Q: How does a small protein grip a helical surface where aromatic and aliphatic side chains lie among charged ones? That is the problem at this site on a bacterial PIN domain-containing protein.

The target: MNKLRIILDTNILISGLLLSSSRVGEVFDIVTQNHILLISENTFTEFYLTITKRKFDKYLSFEKRIQFLGQLKAKALLINVIEIIDICRDSKDNKFLELAVSGKADFIVTGDNDLLVLNPFRDIEIITVSDFLNRFT

The starting minibinder, 67 residues: DLYARKREYKERTAGMTIEERREVFREARAAISRMEDGREKLSEYAALLFIPGLEAEPRDLFEEYLR

A: It has to cover the greasy parts without stranding charges away from water. Every structure here, and whether each change helps or hurts binding, comes from computation, with no measurement to confirm it.

Q: What does the first round, p.Leu2Pro/p.Lys6Arg, do to the binder?

A: It comes out far ahead in the prediction and becomes the current lead. In helix 1, Lys6 only grazes target Glu41 and Thr45, whereas Arg6 forms a salt bridge and a hydrogen bond with them, respectively. Pro2 gives up Leu2's contact with target Tyr48. Arginine's longer reach may help, but the substitutions cannot be credited separately.

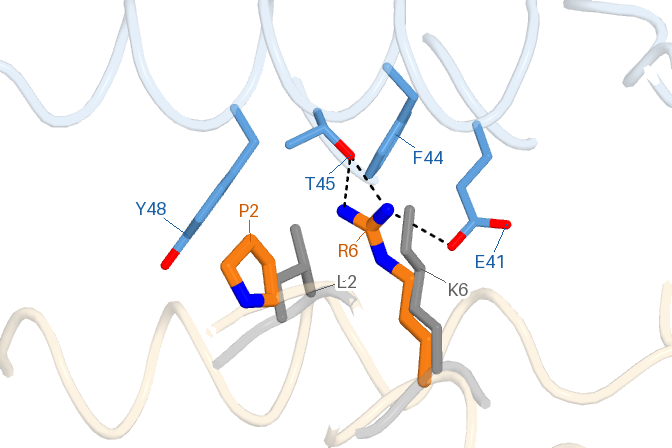
The p.Leu2Pro/p.Lys6Arg substitutions, with old side chains gray, new ones orange, and target Glu41, Phe44, Thr45 and Tyr48 blue. Dashes in these pictures mark polar contacts in a single prediction; the text follows the consensus of the predictions, so the two can differ.

Q: What about p.Arg6Tyr/p.Tyr45Gln?

A: This is expected to be a much weaker binder than the current lead. Neutral Tyr6 hydrogen-bonds to target Glu41 but cannot keep the salt bridge. In helix 3, Gln45 loses the ring's packing against target Phe62 and Ile66, and the binder shifts.

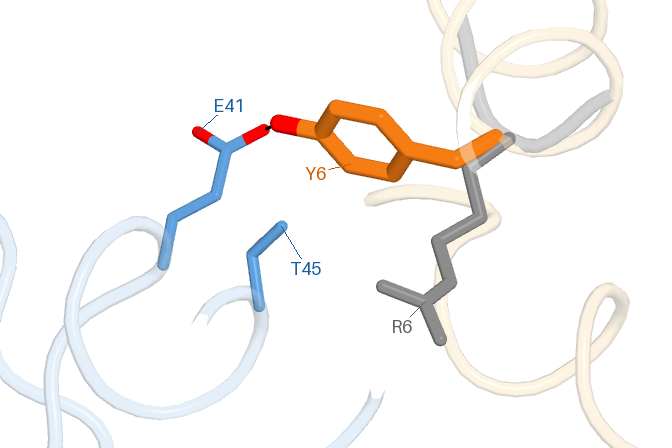
The p.Arg6Tyr substitution by target Glu41 and Thr45, with the old binder superimposed on the new pose.

Q: And p.Tyr3Arg/p.Phe50Ile?

A: It falls far behind in the prediction. Tyr3 hydrogen-bonds to target Asn42, while Phe50 in helix 3 rests against target Glu41, Phe44, Lys73 and Leu78. The variant cannot be placed reliably, so losing these contacts is only a possible cause.

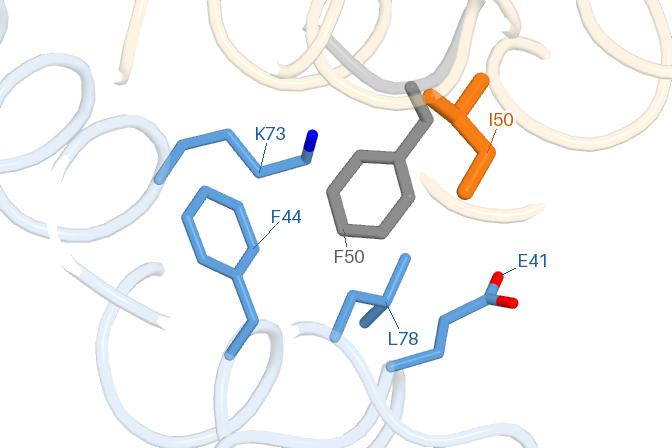
The p.Phe50Ile substitution, overlaid on the earlier pose, with target Glu41, Phe44, Lys73 and Leu78.

Q: How does p.Phe50Met/p.Arg59Trp fare?

A: The pair is expected to reduce affinity sharply, and its placement is uncertain. Arg59 in helix 4 has no lasting contact to lose. Flexible methionine may replace the Phe50 ring poorly, though the bulky tryptophan could also interfere.

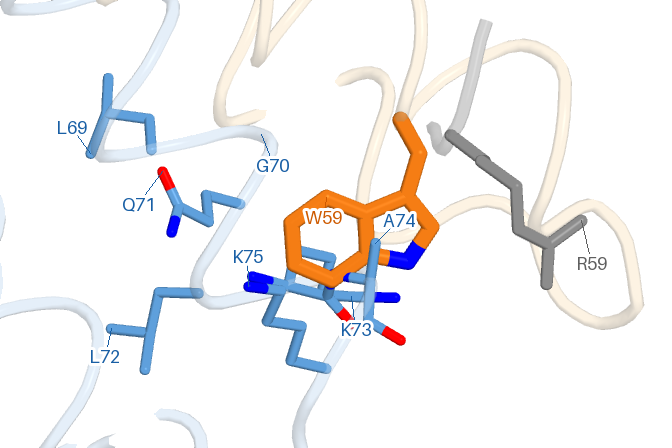
The p.Arg59Trp substitution, overlaid on the earlier pose, with target Leu69 through Lys75.

Q: What happens with p.Tyr3Glu/p.Tyr9Ala?

A: This is expected to be a much stronger binder, and it becomes the current lead. Tyr3's contacts with target Glu41, Asn42 and Thr45 give way to Glu3 lying against target Leu49. Position 9 has no stable contact either way. The binder shifts, so Arg6 loses its hydrogen bond to target Thr45, but Pro2 settles against target Tyr48 and Thr52, with a backbone hydrogen bond to Tyr48. That reseating may explain the gain.

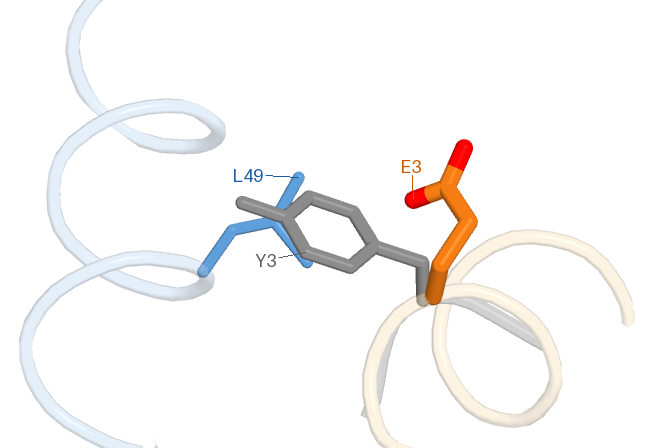
The p.Tyr3Glu substitution by target Leu49, with the old binder superimposed on the new pose.

Q: And p.Arg5Glu/p.Arg39Pro?

A: The prediction puts it far behind, with no dependable placement. Arg5 only brushes target Tyr48, but Arg39 in helix 3 pairs with target Asp57, hydrogen-bonds to the target's Thr52 backbone and leans on its Phe62. Proline cannot supply those polar interactions and may disturb the helix.

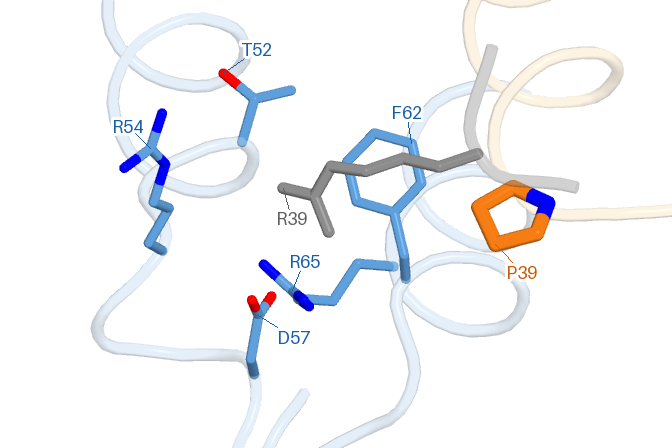
The p.Arg39Pro substitution, overlaid on the earlier pose, with target Thr52, Asp57 and Phe62.

Q: What does p.Pro2Leu/p.Arg6Lys do?

A: Restoring these starting residues is expected to reduce affinity greatly. In the current lead, Pro2 and Arg6 both touch target Tyr48, and Arg6 also meets target Thr45. The replacements may fit this patch less well, but their contacts are unresolved.

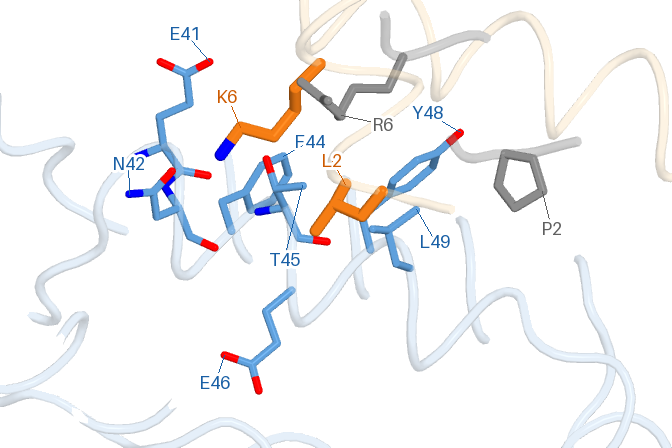
The p.Pro2Leu/p.Arg6Lys substitutions, overlaid on the earlier pose, with target Glu41, Thr45 and Tyr48.

Q: How about p.Pro2Trp/p.Leu49Glu?

A: A much weaker binder is expected, with no trustworthy pose. The binder's Leu49, in helix 3, nestles against target Phe44, Leu69 and Lys73. Glutamate would probably bury a charge there, while tryptophan may crowd the space Pro2 occupies.

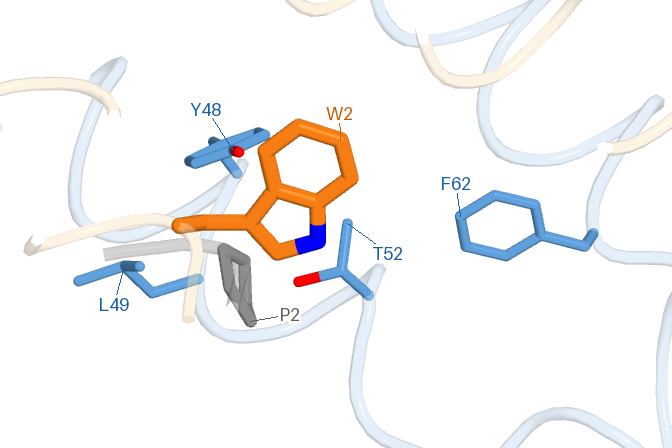
The p.Pro2Trp substitution, overlaid on the earlier pose, with target Tyr48, Leu49, Thr52 and Phe62.

Q: And the round with p.Lys10Leu/p.Phe50Lys?

A: It comes out far behind in the prediction. Leucine cannot keep Lys10's salt bridge from helix 1 to target Glu41, and lysine brings charge where Phe50 meets target Phe44 and Tyr48. Either could hurt, though the new arrangement is unclear.

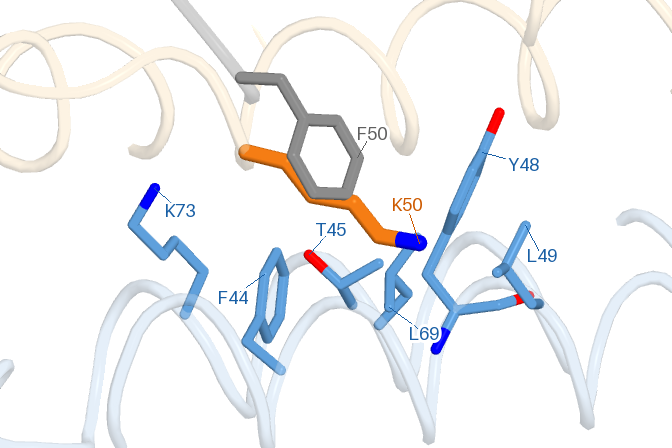
The p.Phe50Lys substitution, overlaid on the earlier pose, with target Phe44, Tyr48 and Leu69.

Q: What of p.Pro2Leu/p.Pro58Thr?

A: It is expected to be a far weaker binder. Leu2 still touches target Tyr48 and Thr52 but lacks Pro2's backbone hydrogen bond, and Arg6 loses contact with that tyrosine. Position 58, in helix 4, has no stable contact before or after. Proline's rigidity may matter at either position.

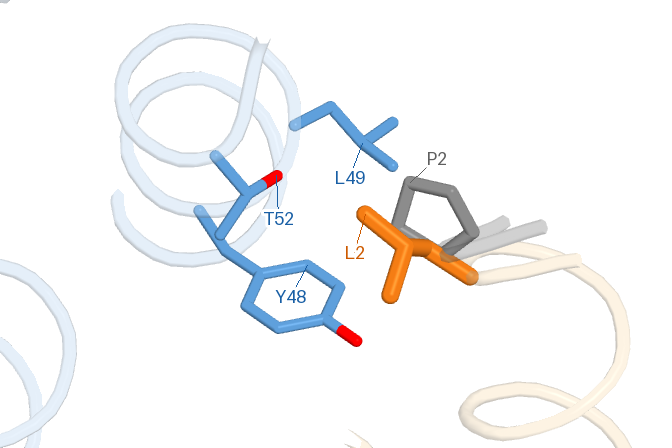
The p.Pro2Leu substitution with target Tyr48, Leu49 and Thr52.

Q: How does p.Leu49Phe/p.Phe50Tyr compare?

A: It trails the current lead badly in the prediction, without a clear pose. Both original side chains press against target Phe44, so there may be little room for a larger residue or an added hydroxyl.

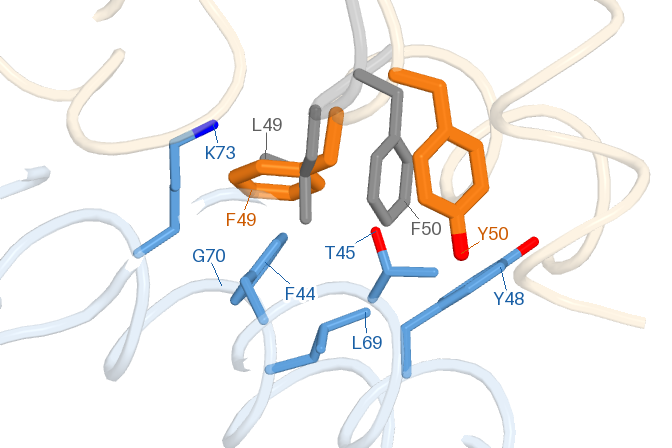
The p.Leu49Phe/p.Phe50Tyr substitutions, overlaid on the earlier pose, with target Phe44, Tyr48, Leu69 and Lys73.

Q: And p.Phe50Gln/p.Glu63Gln?

A: Affinity is expected to drop steeply, and the placement is unreliable. The binder's Glu63, in helix 4, has no persistent target contact, so suspicion falls on putting a polar amide where Phe50 meets the target's aromatic rings.

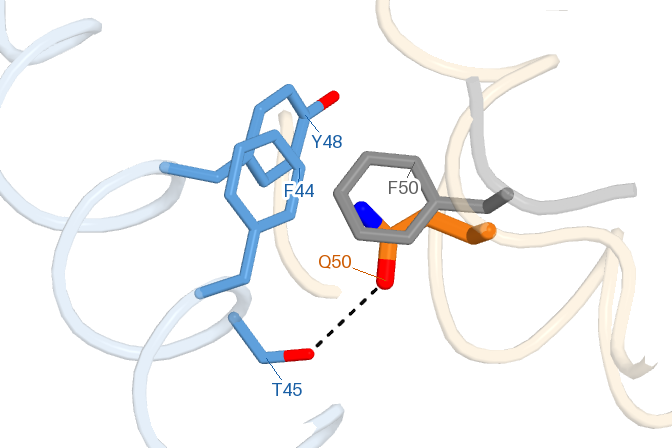
The p.Phe50Gln substitution with target Phe44, Thr45 and Tyr48.

Q: What about p.Phe50Tyr/p.Phe62Pro?

A: This lands far behind in the prediction, with its contacts undetermined. The binder's Phe62 covers target Ile66 and Gly70. Proline there could distort helix 4, and Tyr50's hydroxyl may suit a nonpolar patch poorly.

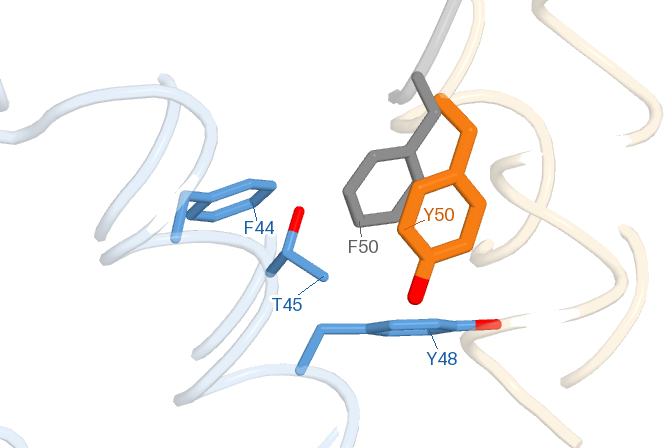
The p.Phe50Tyr substitution, overlaid on the earlier pose, with target Phe44, Thr45 and Tyr48.

Q: What comes of p.Arg6His/p.Arg39Trp?

A: The pair is expected to reduce affinity heavily. Histidine may not match Arg6's reach to target Thr45 and Tyr48, and tryptophan cannot replace Arg39's salt bridge with target Asp57. No reliable pose is available to confirm either explanation.

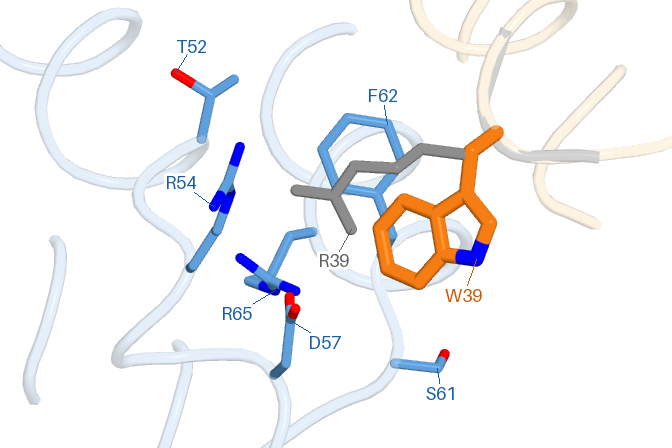
The p.Arg39Trp substitution, overlaid on the earlier pose, with target Thr52, Asp57 and Phe62.

Q: And p.Arg39Glu/p.Arg67Met?

A: It is expected to be a much weaker binder, of uncertain placement. Arg67, at the binder's tail, has no regular partner. Glu39 might relieve repulsion from target Arg65, but would probably repel target Asp57, which Arg39 attracts.

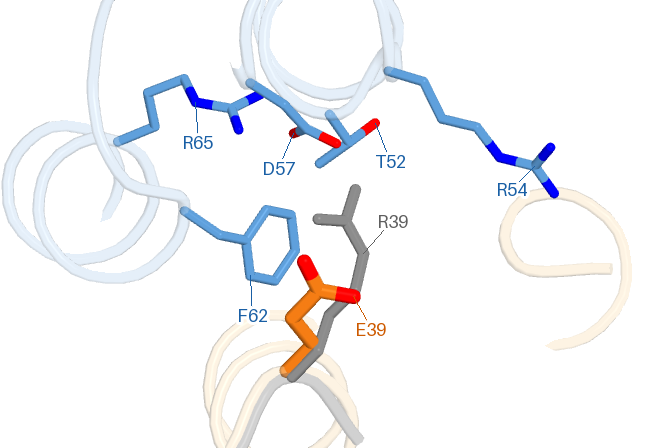
The p.Arg39Glu substitution, overlaid on the earlier pose, with target Arg54, Asp57 and Arg65.

Q: How does p.Pro58Ile/p.Phe62Val fare?

A: It is expected to enhance affinity and becomes the current lead. Ile58 reaches target Lys73, where Pro58 has no stable contact. Val62 meets target Gly70, Gln71 and Ala74, leaving target Ile66 to the binder's Leu66, which moves off target Gln67. Together they seem to spread nonpolar contact along helix 4.

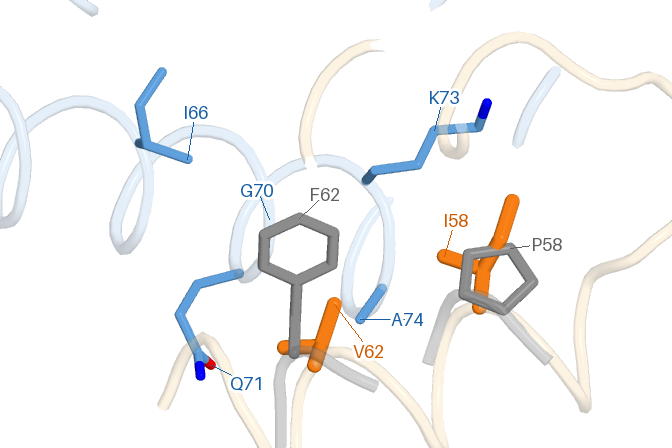
The p.Pro58Ile/p.Phe62Val substitutions with target Ile66, Gly70, Gln71, Lys73 and Ala74.

Q: Which design is best overall?

A: That one, which comes out far ahead of the start in the prediction and has a confidently modelled interface. It carries p.Leu2Pro/p.Tyr3Glu/p.Lys6Arg/p.Tyr9Ala/p.Pro58Ile/p.Phe62Val.

Its sequence: DPEARRREAKERTAGMTIEERREVFREARAAISRMEDGREKLSEYAALLFIPGLEAEIRDLVEEYLR

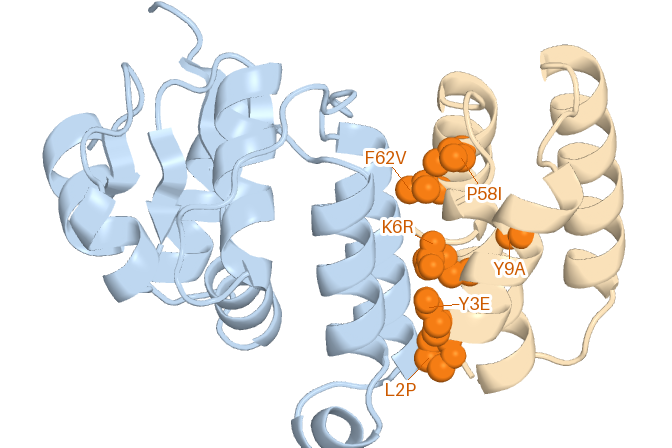
The whole final complex, with the target pale blue, the binder pale orange, and side chains that differ from the start as orange spheres.

Q: So what does this target want from a binder?

A: The predictions favor a hydrophobic center, with binder Leu49 and Phe50 against target Phe44, Tyr48 and Leu69, and binder Leu42 against target Phe62 and Ile66. In helix 1 they favor rigid Pro2 at target Tyr48, Glu3 by target Leu49 and long Arg6 by target Thr45. In helix 4 they favor branched Ile58 and Val62 near target Lys73 and Ala74. Positive Lys10 and Arg39 pair with target Glu41 and Asp57, respectively.

Because the substitutions come in pairs, each position's role is an inference. Still, the predictions argue against replacing Phe50, even with tyrosine, giving up Pro2 or Arg39, or putting charge into the hydrophobic center.